# Tuning a nanobody against the biotin carrier protein MADF

The target is MADF, a bacterial biotin carrier protein, and the sequence used may be just one domain of it.

Target sequence: MSTEVKSPIPGKIVEILVNVGDQVAEDEEIIVMEAMKMKNPVYSTAAGSVQEIKVKEGEEVNEDQVLVVLG

The starting binder is a nanobody of 125 residues: EVQLLESGGGLVQPGGSLRLSCAASGRTDSIRLMGWFRQAPGKGREFVATIRWNSGKTYYGDSVKGRFTISRDNSKNTAYLQMNSLRAEDTAVYYCAAAGRPVSSYNFEERANYWGQGTQVTVSS

Predicted starting complex, target first:
């Protein structure tokens, strides 16, 4: 069973806080984004292990783009 | 748990260089960020530099950008801070710090849960 954590806004990935294999809790901060000069944290929507990180720091992303896959 | 062993401090003339080392032992596989803070007499603790352990991405405080370089050797679980073009205002106790949990470069001080004992760096003026 996997869960996709998606971007809540369009913007740029500033910092990825987790590695593949990390265990994260629901509501844990996992990525920092920037939109219009503001830093916006992205929180995990579920507990789980990070299976895949689909983005890189510096990447521009759209709203609802999958950022991290949890298992 | 993680223990941090610092070395490399000392007395140096303005314009000189020093390299600090911070060796981690224990549950080092949990480390997410490792880096340095410094505290000069009568001042608050200031962020110097950090490196994201897995990716190697580096982050620097504005006052040291361009002069200091942080690096890592994963085989030795050791971070290094190369300090070049040292100035009198760089005089401080330098503390190695690490976070073994999710953390950003922006909240590193608040989320760091392992700290070294501090190493004095003195730049004579």
């Amino acid at each position: 069973m996997s869960t996709e954590v998606k971007s809540p806004i369009p913007g740029k990935i500033v910092e990825i806080l987790v590695n593949v294999g990390d265990q994260v809790a629901e509501d844990e901060e996992i990525i920092v984004m920037e939109a219009m000069k503001m830093k916006n944290p992205v929180y995990s929507t579920a507990a789980g292990s990070v299976q895949e990180i689909k983005v890189k720091e510096g990447e521009e992303v759209n709203e609802d783009q999958v950022l991290v896959v949890l298992g | 748990e993680v223990q941090l062993l610092e070395s490399g401090g000392g007395l140096v003339q303005p314009g000189g260089s020093l390299r600090l080392s911070c060796a981690a032992s224990g549950r080092t596989d949990s480390i997410r960020l490792m880096g340095w803070f410094r505290q000069a007499p009568g001042k608050g603790r200031e962020f110097v530099a950090t490196i994201r352990w897995n990716s190697g991405k580096t982050y620097y405080g504005d006052s040291v950008k361009g002069r200091f370089t942080i690096s890592r050797d994963n085989s030795k679980n050791t971070a290094y801070l190369q300090m070049n073009s040292l100035r009198a205002e760089d005089t401080a106790v330098y503390y190695c710090a690490a976070a073994g949990r999710p953390v950003s470069s922006y909240n590193f001080e608040e989320r760091a849960n392992y700290w070294g004992q501090g190493t004095q760096v003195t730049v004579s003026s």

The site on the target takes in strand residues E15, I16, D22, Q23, V32, K39 and Y43, and loop residues L17, V18, N19 and A25 through E29. Numbering runs sequentially along each chain, without an antibody scheme, and every swap is in one of the nanobody's binding loops, CDR1 to CDR3. All structures and binding effects here are computed, and only experiments could confirm them.

## Mutant 1: K57R/S104F

What happens if CDR2 trades lysine for arginine while CDR3 gains an aromatic ring?

Prediction: Computed binding goes down. The swaps keep the charge at 57 and add greasy bulk at 104. Neither this mutant nor the starting design docks reliably in the model, so no contact can be blamed.

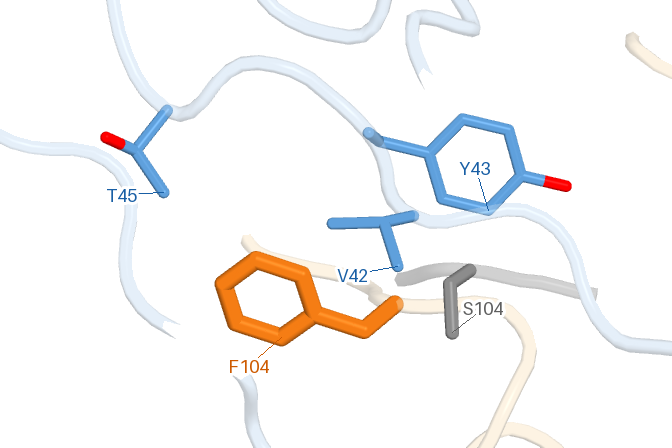
S104F near target V42, Y43 and T45, with the old binder overlaid on the new pose; old side chains are gray, new ones orange and target residues blue. Dashes in these pictures mark polar contacts in a single prediction; the text goes by what most predictions agree on, which may be fewer bonds.

## Mutant 2: R52H/S104D/S105Y/N107E

How does the nanobody fare with histidine in CDR2, plus two acids and a tyrosine in CDR3?

Prediction: It is expected to be a weaker binder than the start. Its position stays uncertain, though losing an arginine and gaining two acids may be a poor match for an acidic target.

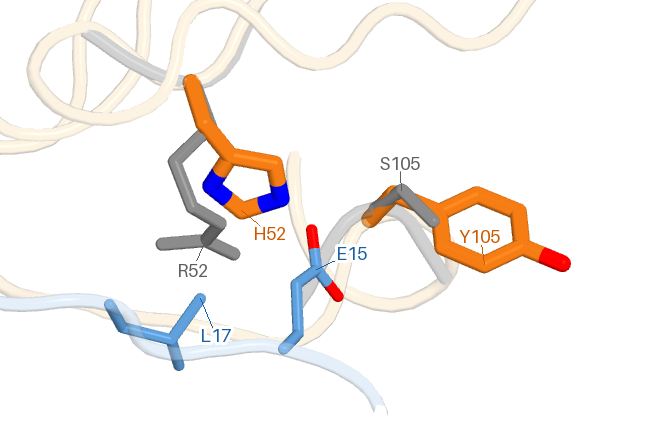
R52H and S105Y with target E15 and L17, the old binder overlaid on the new pose.

## Mutant 3: R52H/N54F/Y59E/S105Y

Suppose the same histidine and tyrosine come with phenylalanine and glutamate in CDR2?

Prediction: Predicted affinity decreases. The binder again becomes more negative, but with four swaps and no dependable placement, the cause is open.

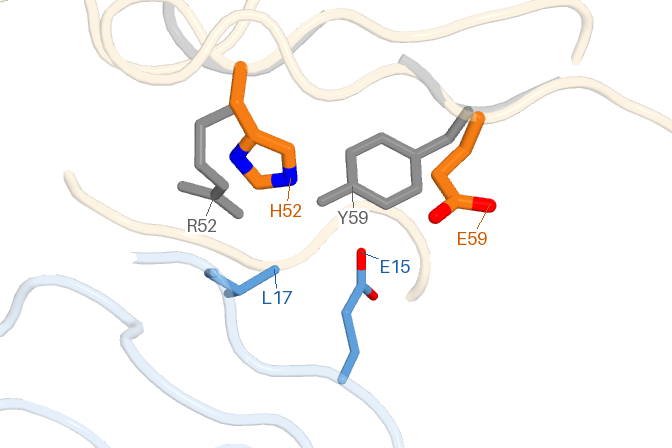
R52H and Y59E with target E15 and L17, the old binder overlaid on the new pose.

## Mutant 4: P102L

What does replacing a CDR3 proline with leucine do?

Prediction: Computed binding is essentially unchanged, and the starting design is kept. Leucine frees the backbone and supplies an amide hydrogen that proline lacks, yet the docking remains unresolved.

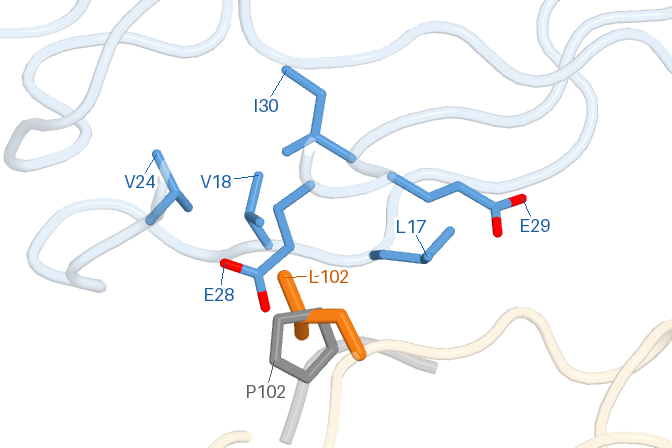
P102L among target L17, E28, E29 and I30.

## Mutant 5: R52I

And a compact hydrophobic side chain in place of CDR2's arginine?

Prediction: The swap is predicted to impair binding. It removes a positive charge, but no trustworthy interface exists before or after to show whether that matters.

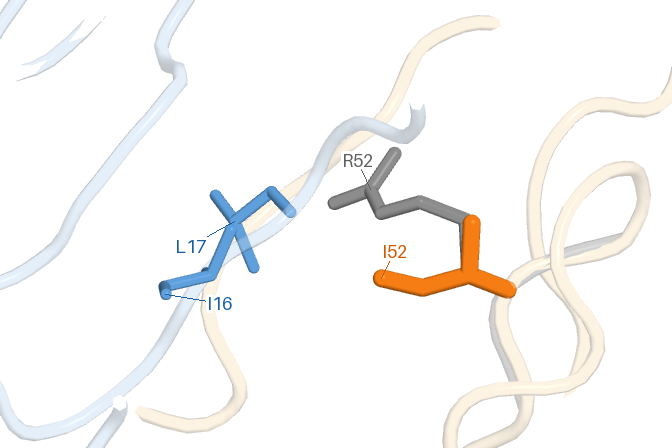
R52I beside target I16 and L17, the old binder overlaid on the new pose.

## Mutant 6: P102E/S104E

What comes of putting two glutamates into CDR3?

Prediction: This mutant is predicted to bind worse than the start. Repulsion from the target's many carboxylates is plausible, although the model gives no firm placement to check it against.

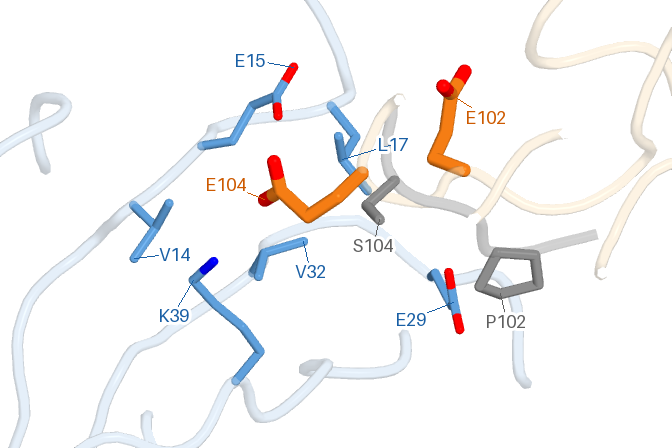
P102E and S104E near target E15, L17, E29 and K39, the old binder overlaid on the new pose.

## Mutant 7: R52K/Y59N/P102A/S104Y

What if CDR2 gives up a tyrosine and CDR3 gains one, alongside two milder swaps?

Prediction: Predicted affinity drops. Net charge is unchanged here, so charge alone cannot account for every loss, and the uncertain docking offers no other explanation.

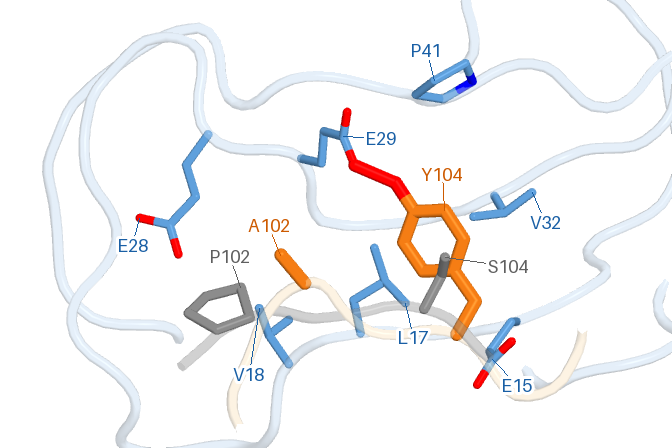
P102A and S104Y near target E15, L17, E28 and E29.

## Mutant 8: R32F/K57G/S104R/Y106L

How about changing all three loops, removing positive charges from CDR1 and CDR2 and adding one to CDR3?

Prediction: A weaker binder is expected. Glycine may loosen CDR2, and leucine lacks the ring and hydroxyl of Y106, but there are no reliable contacts to compare.

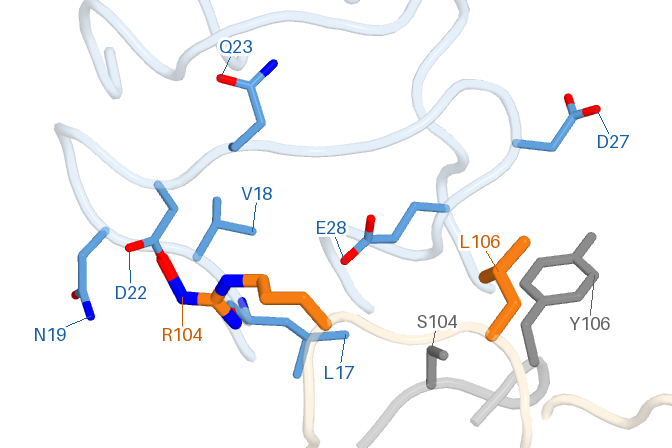
S104R and Y106L near target L17, N19, D22 and E28, the old binder overlaid on the new pose.

## Mutant 9: R32L/S105D

What follows from leucine in CDR1 together with aspartate in CDR3?

Prediction: Computed binding falls, leaving the start as the best design so far. Both swaps make the binder more negative, which may disfavor this site; its placement is still unsettled.

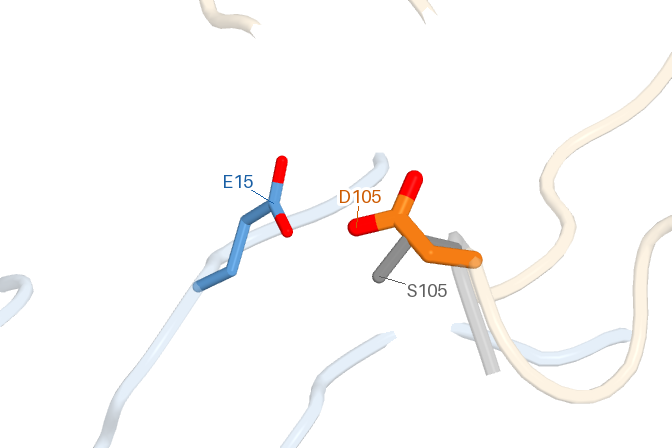
S105D near target E15, the old binder overlaid on the new pose.

## Mutant 10: R32Q

What if the CDR1 arginine becomes a neutral, polar glutamine, with nothing else changed?

Prediction: Computed binding goes up, and R32Q is carried forward as the best design so far. The nanobody now docks consistently enough for its contacts to be read. Its Q32 makes no lasting contact with the target, however, so the gain has no direct explanation and may be indirect.

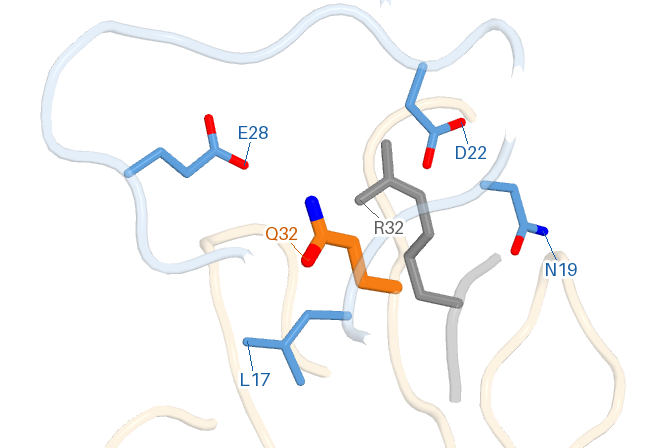
R32Q with target L17, N19, D22 and E28.

## Mutant 11: Y59N/V103F

Building on R32Q, what happens with a smaller side chain at 59 and a larger one at 103?

Prediction: Predicted affinity decreases sharply. In the R32Q design, binder Y59 rests against target E15 and hydrogen-bonds to target E57, while binder V103 just grazes target L17. The mutant no longer docks reliably. Asparagine probably cannot match the tyrosine's reach, and phenylalanine may crowd the interface; either could be responsible.

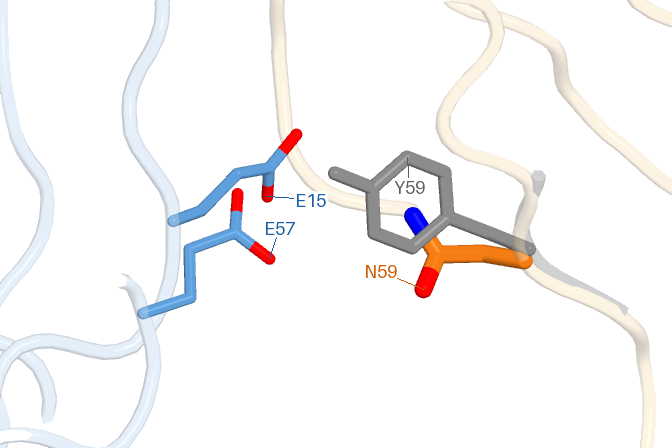
Y59N with target E15 and E57, the mutant overlaid on the earlier design's pose.

## Mutant 12: S55N/Y106I

What about asparagine in CDR2 and isoleucine for the tyrosine in CDR3?

Prediction: The pair is predicted to impair binding severely. Beforehand, binder S55 only brushes target N19, and binder Y106 lies against target K39; afterward, no dependable pose remains. A flat ring may suit the lysine's long carbon chain better than a branched side chain does, though the two swaps are not separated.

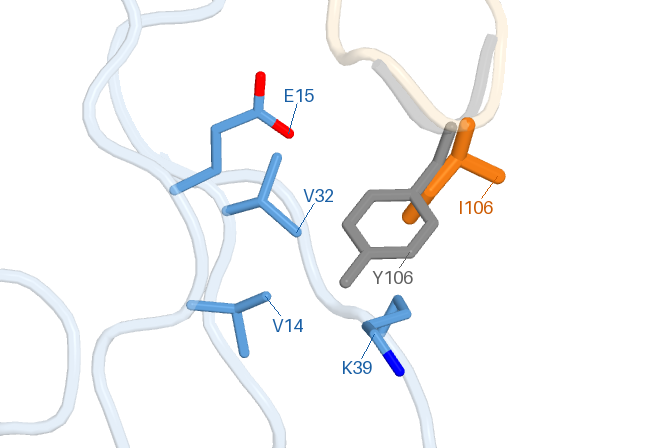
Y106I near target E15, V32 and K39, the mutant overlaid on the earlier design's pose.

## Mutant 13: S105R

How does a lone serine-to-arginine swap in CDR3 turn out?

Prediction: It is predicted to bind worse than the R32Q design. Binder S105 hydrogen-bonds to target E15 through both its side chain and its backbone, and with arginine the docking becomes uncertain. The charges are complementary, but this particular arrangement may leave no room for the longer side chain.

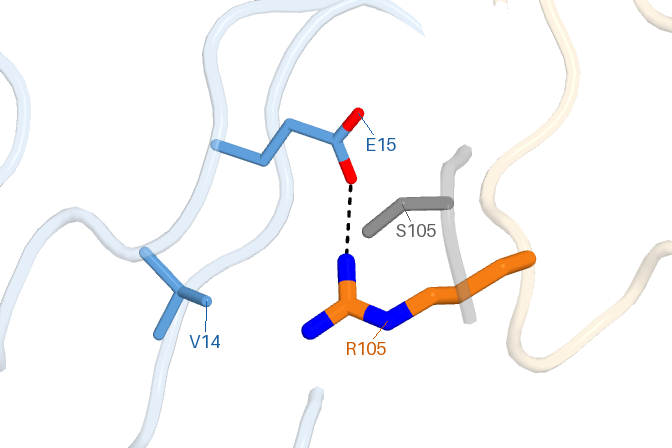
S105R beside target V14 and E15.

## Mutant 14: P102V/Y106K

Suppose CDR3 takes valine at 102 and lysine at 106?

Prediction: Computed binding goes far down. Binder P102 sits against target E28 and binder Y106 against target K39, and the mutant loses that defined pose. A lysine facing K39 could be repelled, and valine could reshape the loop, but neither is tested alone.

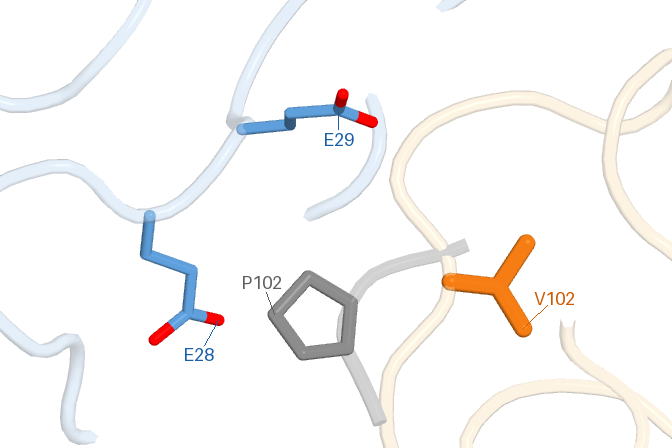
P102V with target E28 and E29, the mutant overlaid on the earlier design's pose.

## Mutant 15: S55K/Y59G/S105L/R111Y

What is the effect of two swaps in CDR2 and two in CDR3?

Prediction: This is expected to be a much weaker binder, and R32Q remains the best design so far. The swaps remove the ring of Y59, the hydroxyl that S105 offers to target E15, and the salt bridge from R111 to target E29. They also put a long lysine where S55 skims target N19. The docking becomes unreliable, plausibly because several anchors go at once.

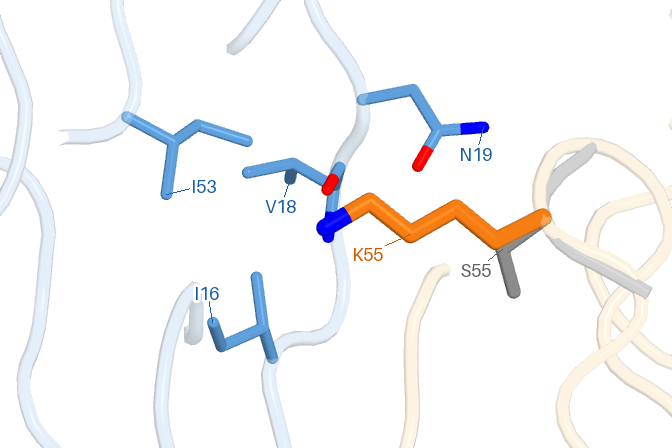
S55K near target I16, V18 and N19, the mutant overlaid on the earlier design's pose.

## Mutant 16: Q32K/R52I/P102L/N107S

What if R52I and P102L return together, joined by lysine at 32 and serine at 107?

Prediction: Predicted affinity increases, and all four swaps are carried forward. The nanobody shifts on the target. Its K32 forms a salt bridge with target E28, where glutamine had no stable partner. Binder I52 keeps the packing against target L17, but gives up arginine's salt bridge to E15 and hydrogen bond to the L17 backbone.

Binder L102 touches target L17 as well as E28, and its backbone hydrogen-bonds to E28 and to the backbone of E29, perhaps helped by the amide hydrogen that proline lacks. Binder S107 hydrogen-bonds to target E29, which asparagine hardly reached.

Elsewhere, binder K57 and Y59 gain hydrogen bonds to the target's I16 backbone, and K57 settles against L17. Binder S104 leaves target L17, and S105 loses its backbone bond to target E15. No single swap earns the credit: alone in the starting design, R52I lowers computed binding and P102L leaves it level.

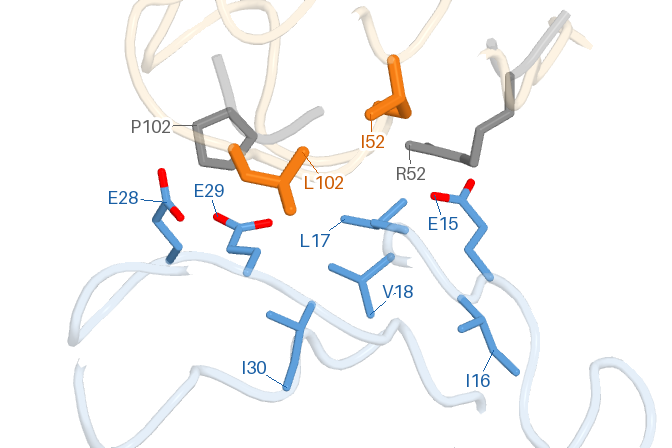
P102L and R52I with target E15, L17, E28 and E29.

## Mutant 17: G100D/S105R

In this shifted pose, what do aspartate at 100 and arginine at 105 do to CDR3?

Prediction: The pair is predicted to improve binding greatly, giving a new best design so far. Binder R105 makes a salt bridge with target E15 in place of serine's hydrogen bond. Binder D100 only grazes target E28, where glycine had no regular contact. Meanwhile, binder L102 loses touch with target L17, and binder Y106 with target E15.

The salt bridge is an attractive explanation, yet S105R alone lowers predicted affinity in mutant 13. The shifted pose may now accommodate arginine, or D100 may help by restraining the loop.

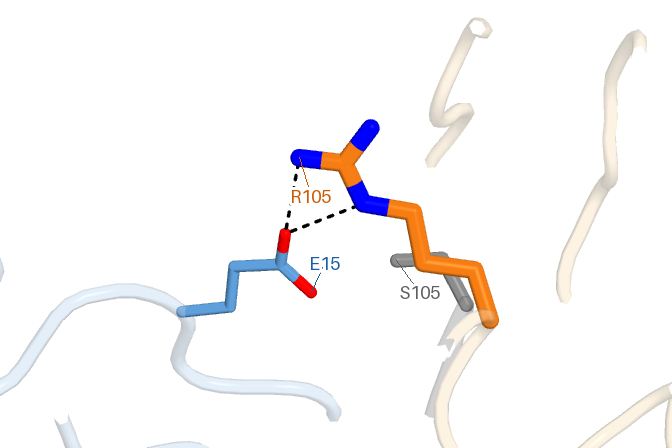
S105R with target E15.

## Mutant 18: S107N

What happens if position 107 goes back to asparagine?

Prediction: Computed binding stays about level, so serine is retained. Both side chains hydrogen-bond to target E29, and the extra packing that asparagine makes there brings no clear predicted benefit.

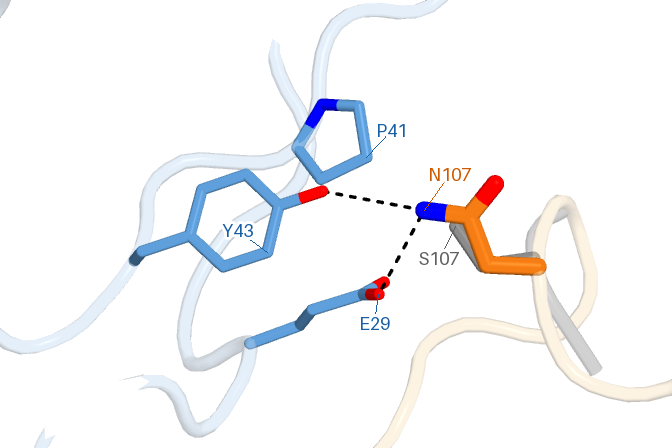
S107N with target E29, P41 and Y43.

## What this target wants from a binder

The best design overall is mutant 17, which differs from the start by R32K/R52I/G100D/P102L/S105R/N107S. It is predicted to bind far better than the start, and its interface is modelled with confidence.

Final sequence: EVQLLESGGGLVQPGGSLRLSCAASGRTDSIKLMGWFRQAPGKGREFVATIIWNSGKTYYGDSVKGRFTISRDNSKNTAYLQMNSLRAEDTAVYYCAAADRLVSRYSFEERANYWGQGTQVTVSS

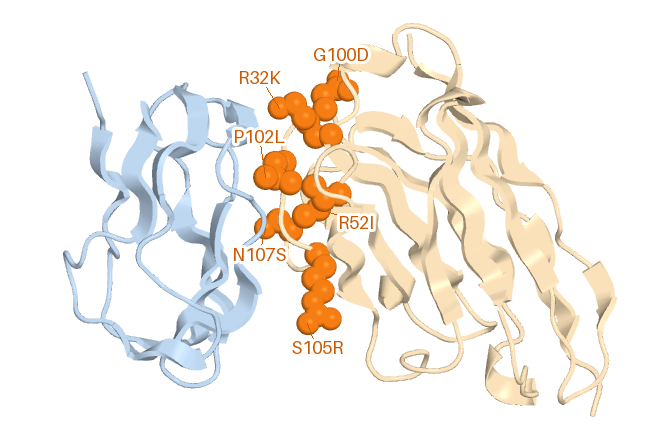
The final complex, with the target pale blue, the binder pale orange and side chains that differ from the start as orange spheres.

The predictions favor positive side chains placed to meet the target's glutamates: binder K32 with E28, R105 with E15 and R111 with E29. Small polar residues at binder 104 and 107 add hydrogen bonds to target E29, with serine or asparagine serving at 107.

They also favor nonpolar surface around target L17, supplied by binder I52, the carbon chain of K57 and the ring of Y59. Binder Y106 covers target V32 and K39, while L102 and V103 lie along the target's acidic loop.

Backbone hydrogen bonds complete the modelled fit. Binder K57 reaches the backbone of target I16 and V18, Y59 that of I16, and R101 that of E26. At binder 102, a residue other than proline can offer its amide hydrogen to the target's E28–E29 stretch.

The predictions argue against replacing binder Y59 or Y106, or putting bulk or charge at 104, although those swaps only ever appear in combinations. Added acids mostly accompany weaker computed binding, with D100 the exception. Finally, avoid judging a swap out of context: R52I and S105R each lower predicted affinity when tried alone, and both belong to the best design.